Interviewer: The target is the bifunctional protein PyrR from Desulfovibrionales: MSSTLLLEKNEMARILDRLASQVLERHARCENVMLVGIQRRGADLARRLGALIEARLGAQVPLGTLDINLYRDDWTSLEGKPHIGQSNIPGSVDERVILLVDDVLFSGRTVRAALEALLDYGRPRAVELLVLIDRGHRELPIHADYVGRVVNTSRHEHVDVLLEERDGEDAVRLGDN

The starting minibinder has 63 residues: DERFERFLEAVRRDPEARLLYDFFRRMRERFDNDEDLLNWLRNLFRLFFGRDFDFDEWLDRYR

Co-folded model of the target and the binder:
């Protein structure tokens, strides 16, 4: 009936700090890195992650967003008419390491759709994946390079990531369908 | 060409990669030639199978 709180605001902040440090350990100066957030909450998280990385670097890291609705293949599961967001990729993805950012990794279908959408903007050198929550239940073989928290869920459960700038609070909650 | 067809056959036989068969087949239309596609896939397979994945070694397993 009620949801379970998995992460509160301070835990989320510490996790994002750790994730930023992991990215910088792998990509010290981030000279060829572009952050790309998957709409909607992946984009919000990418903005937060970008700010953390830039503060530590003293330099800017390109940030883009992707709307993957045109590449989804689960049309029959959609209720109503979704709002179509817009993709915004600064410049070219050619020869870059693209760090895809999303809130929750589940089946992997969102990541597959993002890979297809990225090719509209060029040919990246590599793609890495960062997620706040890995909840398992993969349908596709997708591996996240950076994971905030692994959460053991049943297929019937859902994980909601709430962000202050969108939802009025920072929290990660686990609920039943 | 022959290298991409060999790749698709390896995908068909691999219990995890076959889940992406249609994705890989669609990707061919997005590249000008199979060499560029296979080079891109070499890097992309690290996302599917981990950072230490050796694409050429994997492909050789399905000769």
């Amino acid at each position: 009936m009620s949801s379970t709180l998995l992460l509160e605001k301070n835990e989320m902040a510490r996790i994002l700090d750790r994730l930023a440090s992991q990215v910088l350990e792998r990509h010290a100066r981030c000279e060829n890195v572009m952050l790309v957030g998957i709409q909607r909450r992946g984009a919000d998280l990418a903005r937060r992650l970008g700010a953390l990385i830039e503060a530590r670097l003293g330099a800017q890291v390109p940030l883009g967003t992707l709307d993957i609705n045109l590449y989804r293949d689960d049309w029959t599961s959609l209720e109503g008419k979704p709002h179509i967001g817009q993709s915004n990729i600064p410049g070219s993805v050619d020869e870059r390491v693209i760090l895809l950012v999303d809130d929750v990794l589940f089946s992997g279908r969102t990541v597959r759709a993002a890979l297809e959408a990225l090719l509209d903007y060029g040919r990246p050198r590599a793609v890495e994946l960062l997620v706040l929550i890995d909840r398992g239940h993969r349908e596709l073989p997708i591996h996240a390079d950076y994971v905030g928290r692994v959460v053991n869920t049943s297929r019937h459960e859902h994980v909601d990531v709430l962000l202050e700038e969108r939802d009025g609070e920072d929290a990660v909650r686990l609920g039943d369908n | 060409d022959e290298r991409f067809e060999r790749f698709l056959e390896a995908v068909r036989r691999d219990p995890e990669a076959r889940l992406l068969y249609d994705f890989f087949r669609r990707m061919r239309e997005r590249f000008d030639n199979d060499e560029d596609l296979l080079n891109w896939l070499r890097n992309l397979f690290r996302l599917f199978f981990g950072r230490d994945f050796d694409f050429d070694e994997w492909l050789d397993r399905y000769r």

How does it sit on the target?

Designer: Mainly through its second and third helices. Binder F23, M27, W40, L44, L47 and F48 cover a hydrophobic patch around target L115 and L119, while binder L19 and L20 rest against the loop carrying target P141. Binder R26 and R30 form salt bridges with target E116 and D120, respectively. All structures and binding effects here are model predictions, with nothing measured in an assay.

Interviewer: Each step starts from the best design so far, the template. What does D32->P do?

Designer: It is computed to be neutral, so the template stays. Neither aspartate nor proline makes lasting contact with the target from this binder loop.

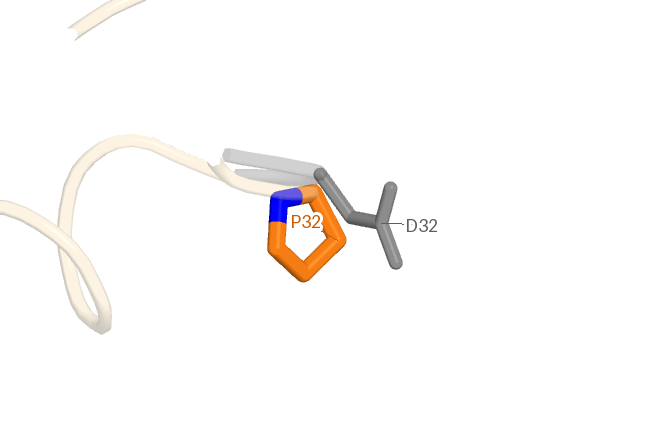
D32->P, with no target residue near enough to draw; close-ups show the old side chain in gray, the new in orange and target residues in blue. The close-ups each come from a single predicted structure, whose polar contacts are dashed; the text goes by what most predictions agree on, which may be fewer bonds.

Interviewer: And W40->F, in helix 3?

Designer: Predicted binding is about the same. The smaller ring still lies against target L119 and also meets P124, suggesting that either aromatic can serve. The template keeps tryptophan.

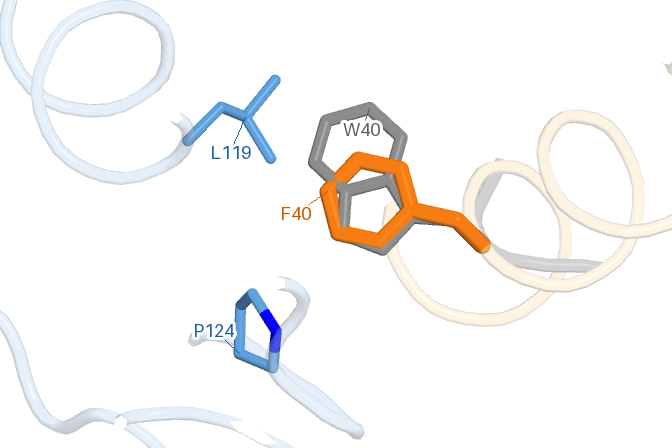
W40->F with target L119 and P124.

Interviewer: What about R30->E + F48->Y + F49->A + G50->S?

Designer: That is computed to be strongly unfavorable and is dropped. The variant cannot be placed reliably, so its contacts are unknown. The swaps reverse the charge that pairs with target D120 and alter the ring against target L115 and I142, but this step cannot separate their effects.

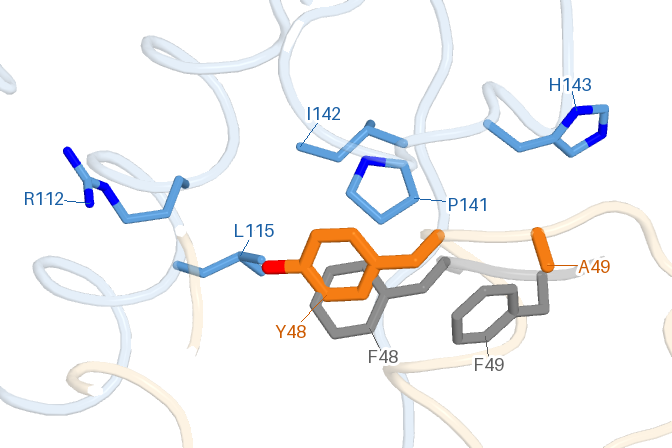
F48->Y + F49->A with target R112, L115, P141, I142 and H143.

Interviewer: How does L20->H fare, in helix 2?

Designer: It is predicted to improve binding and enters the template. Histidine keeps leucine's contacts with target L140 and P141, adding hydrogen bonds to target R112 and the P141 backbone. A ring that both packs and bonds seems to suit this partly polar spot. Target R112 also gains a hydrogen bond to the backbone of binder L19 and is no longer close to the like charge of binder R26.

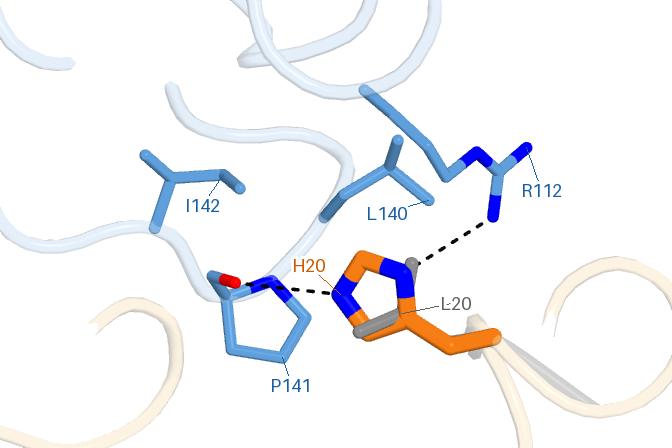
L20->H with target R112, L140, P141 and I142.

Interviewer: What happens with F49->E, at the end of helix 3?

Designer: The swap is computed to be unfavorable. In the template, phenylalanine rests on target P141, whereas glutamate only grazes target H143. New packing elsewhere, including binder E16 on target P141, apparently fails to compensate, and binder R51 loses its salt bridge to target D145.

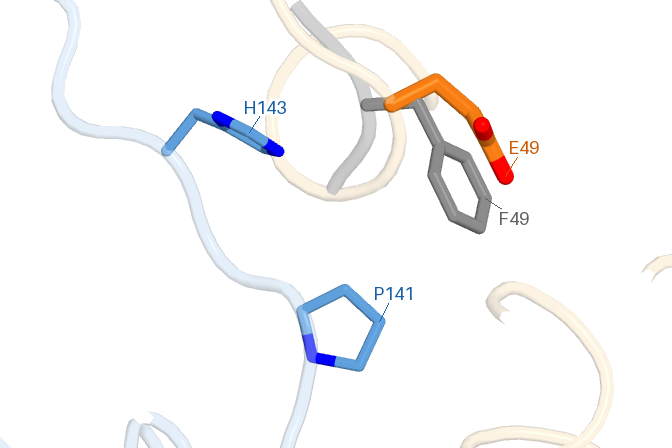
F49->E with target P141 and H143.

Interviewer: And F49->W?

Designer: It too is predicted to impair binding, so F49 stays. Tryptophan also leaves target P141 and merely brushes H143, while binder F23 comes off target L115. Both replacements lose the proline contact, which suggests that the fit matters more than simply having an aromatic ring.

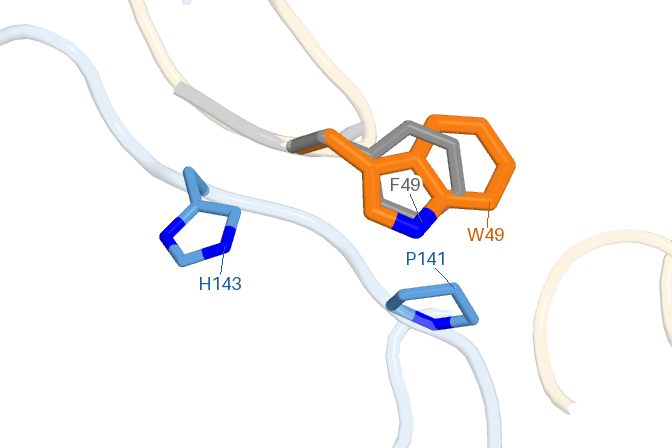
F49->W with target P141 and H143.

Interviewer: What comes of H20->F + F31->Y + N33->D + W40->R?

Designer: Together they are predicted to impair binding severely, and the template is unchanged. No dependable pose emerges. Phenylalanine cannot make histidine's side-chain hydrogen bonds, and arginine brings charge to a position facing target L119, P124 and V127. Either could contribute, but neither is isolated.

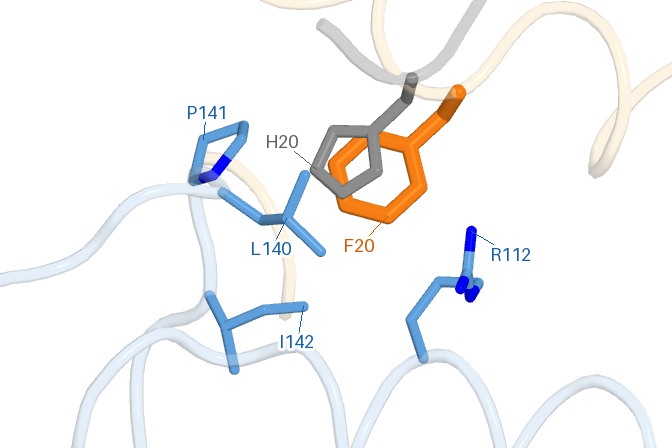
H20->F with target R112, L140, P141 and I142.

Interviewer: And H20->L + F23->L + N43->L + L47->D?

Designer: This set is computed to be highly unfavorable and is discarded. Its placement is uncertain. In the template, binder N43 hydrogen-bonds to the backbone of target R125, and binder L47 lies against target L115 and V127. Removing that amide or burying an aspartate could be costly, as could the helix 2 swaps, so no single cause can be assigned.

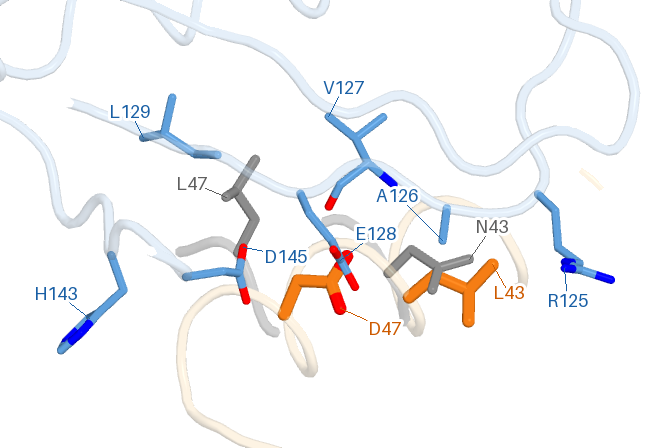
L47->D + N43->L, laid onto the template's pose, with target R125, A126, V127, E128, L129, H143 and D145.

Interviewer: What does L44->Y do, within helix 3?

Designer: It is predicted to impair binding greatly and is not kept. Tyrosine retains the contact with target L115 and reaches R112, and some contacts appear elsewhere. However, binder F23 loses its packing on target L115 and E116, and binder L19 loses its hydrogen bond to target R112. The larger ring may be displacing its neighbors.

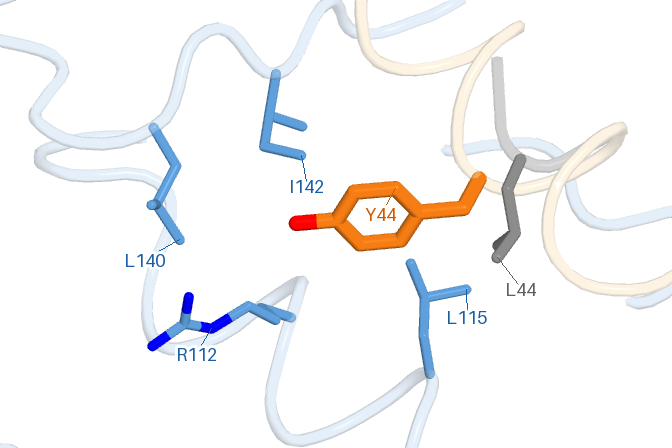
L44->Y with target R112, L115, L140 and I142.

Interviewer: How about F48->Y alone?

Designer: It is computed to be strongly unfavorable, with no trustworthy pose. Phenylalanine sits against target L115 and I142, where an added hydroxyl may lack room or a bonding partner. This swap could be enough to explain the earlier combination containing it, though that does not clear the others.

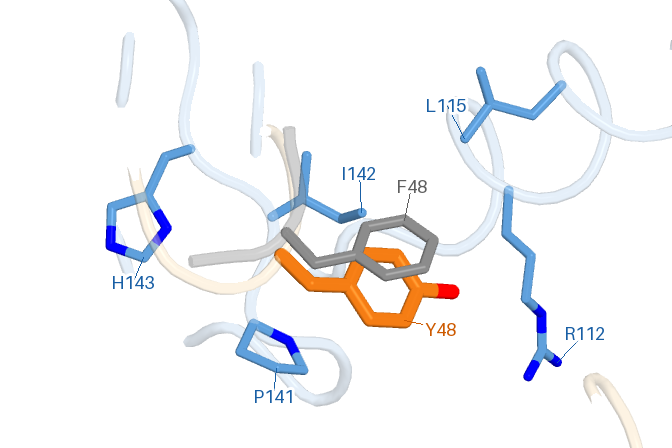
F48->Y with target R112, L115, P141, I142 and H143.

Interviewer: And L44->G?

Designer: Glycine is predicted to impair binding, though less than tyrosine there. The contact with target L115 disappears, and binder N43 loses its bond to the target R125 backbone, even as binder R30 gains bonds to target E116. Glycine may also loosen the helix. Leucine stays, apparently a better size than either replacement.

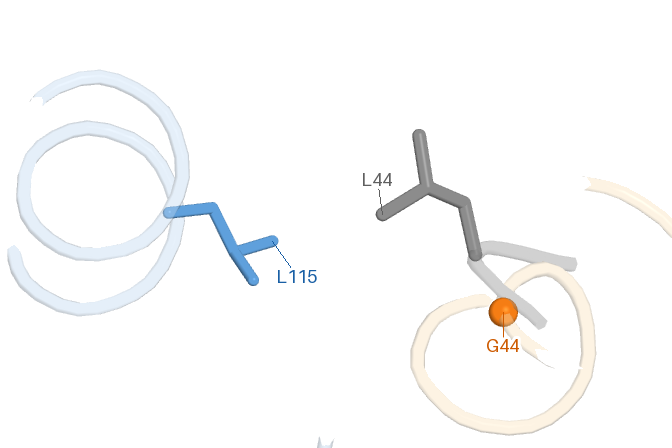
L44->G with target L115.

Interviewer: What about F48->V?

Designer: The swap is computed to be very unfavorable, so F48 remains. Valine touches target P141 and makes a backbone hydrogen bond to target H143, but gives up L115 and I142. Binder F49 also comes off target P141. Taken with the tyrosine result, this suggests that the site needs both reach and a nonpolar tip.

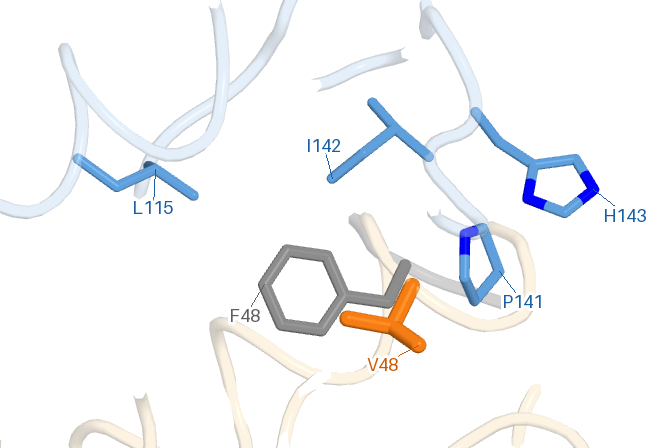
F48->V with target L115, P141, I142 and H143.

Interviewer: How does F31->Y fare alone, in the loop after helix 2?

Designer: It is computed to be favorable and joins H20 in the template. The ring stays against target R123 but leaves L119, while binder F48 gains a backbone-to-backbone hydrogen bond with target I142. A more polar ring may suit the neighboring arginine, but the hydroxyl shows no bond to the target, so the contacts explain this only partly.

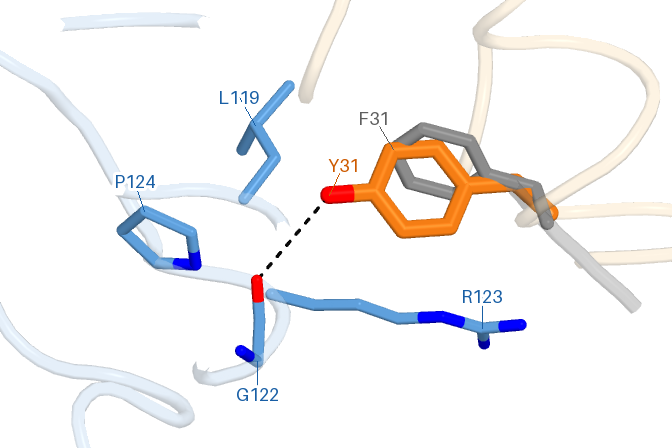
F31->Y with target L119, G122, R123 and P124.

Interviewer: And F23->D, in helix 2?

Designer: Aspartate is predicted to impair binding severely, so F23 stays. In the template, the ring spans target R112, L115, E116 and L119, while the variant has no reliable placement. A short, charged side chain would probably leave the leucines uncovered and could be repelled by target E116.

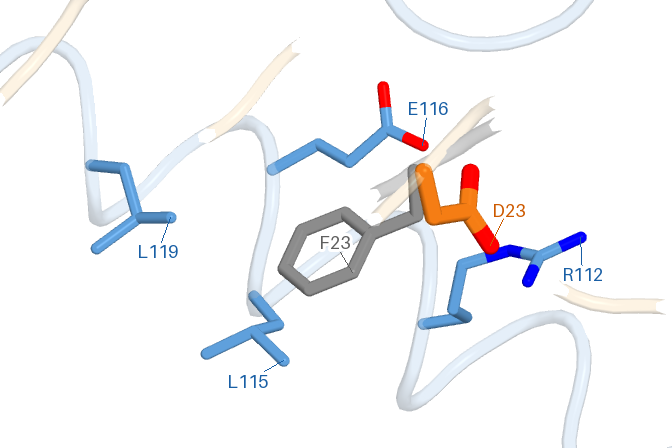
F23->D, laid onto the template's pose, with target R112, L115, E116 and L119.

Interviewer: What comes of L19->K + D34->E + W40->F + R46->K?

Designer: The combination is predicted to improve binding, and all four swaps enter the template. Binder K19 keeps the backbone hydrogen bond to target R112 and the contact with P141. Binder F40 holds target L119, P124 and V127 but releases R125, and binder K46, like the arginine, only skims target H143. Binder E34 lacks the aspartate's salt bridge to target R123, and the backbone bond between binder F48 and target I142 goes too. These contacts do not explain the gain, and no swap can take individual credit.

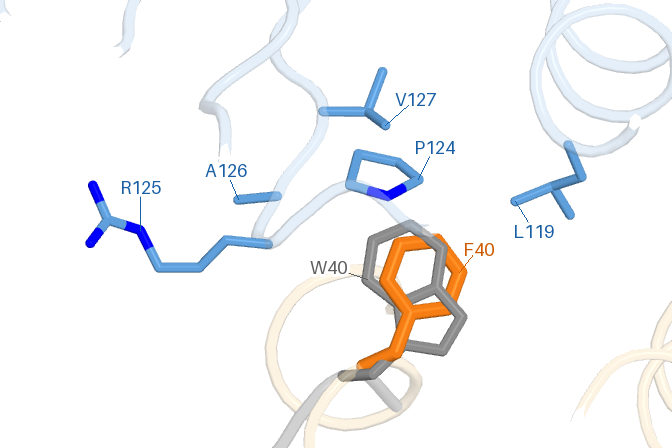
W40->F with target L119, P124, R125, A126 and V127.

Interviewer: What about H20->Y + M27->V + N33->D + N43->S?

Designer: Predicted binding is essentially unchanged, so the template stands. Binder Y20 keeps histidine's contacts with target L140 and P141, but lies against target R112 instead of hydrogen-bonding to it. Binder V27 hardly reaches target L119, where methionine packs, and binder S43 bonds to the backbone of target V127 rather than R125. Elsewhere, binder K19 shifts from target P141 to E139 and L140. Gains and losses may roughly cancel.

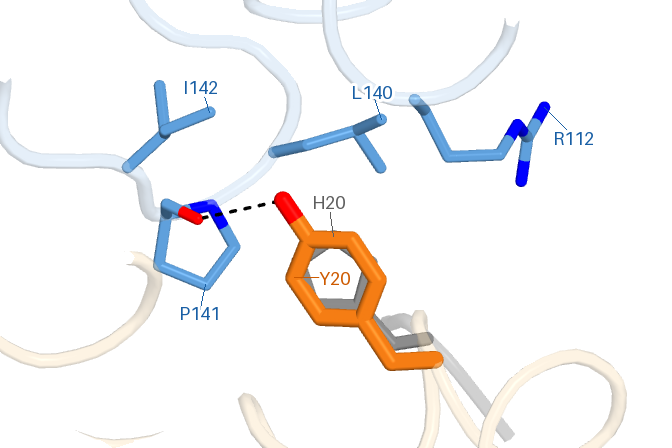
H20->Y with target R112, L140, P141 and I142.

Interviewer: Which design is best overall?

Designer: The template carrying L19->K + L20->H + F31->Y + D34->E + W40->F + R46->K. It is predicted to bind far better than the start, with a confidently modelled interface. Its sequence is: DERFERFLEAVRRDPEARKHYDFFRRMRERYDNEEDLLNFLRNLFKLFFGRDFDFDEWLDRYR

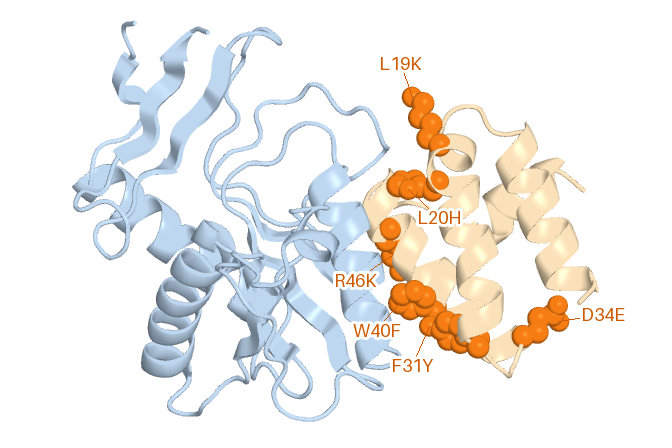
The whole final complex, with the target in pale blue, the binder in pale orange and the side chains that differ from the start as orange spheres.

Interviewer: What does this target want from a binder?

Designer: The predictions favor a closely fitted nonpolar core over target L115 and L119. That means phenylalanine at binder positions 23 and 48, leucine at 44, and either phenylalanine or tryptophan at 40, with binder F49 resting on target P141. Binder L47 also lies in this core, though it is never changed alone.

At the rim, they favor rings with a polar group: histidine at binder position 20, bonding to target R112 and the P141 backbone, and tyrosine at 31, against target R123. The best design also keeps binder R26, R30 and R51 paired with target E116, D120 and D145, though no step isolates those bridges.

They argue against acidic side chains at binder positions 23 and 49, extra bulk at 44 and 49, a hydroxyl at 48, and side chains at 44 or 48 too short to reach target L115.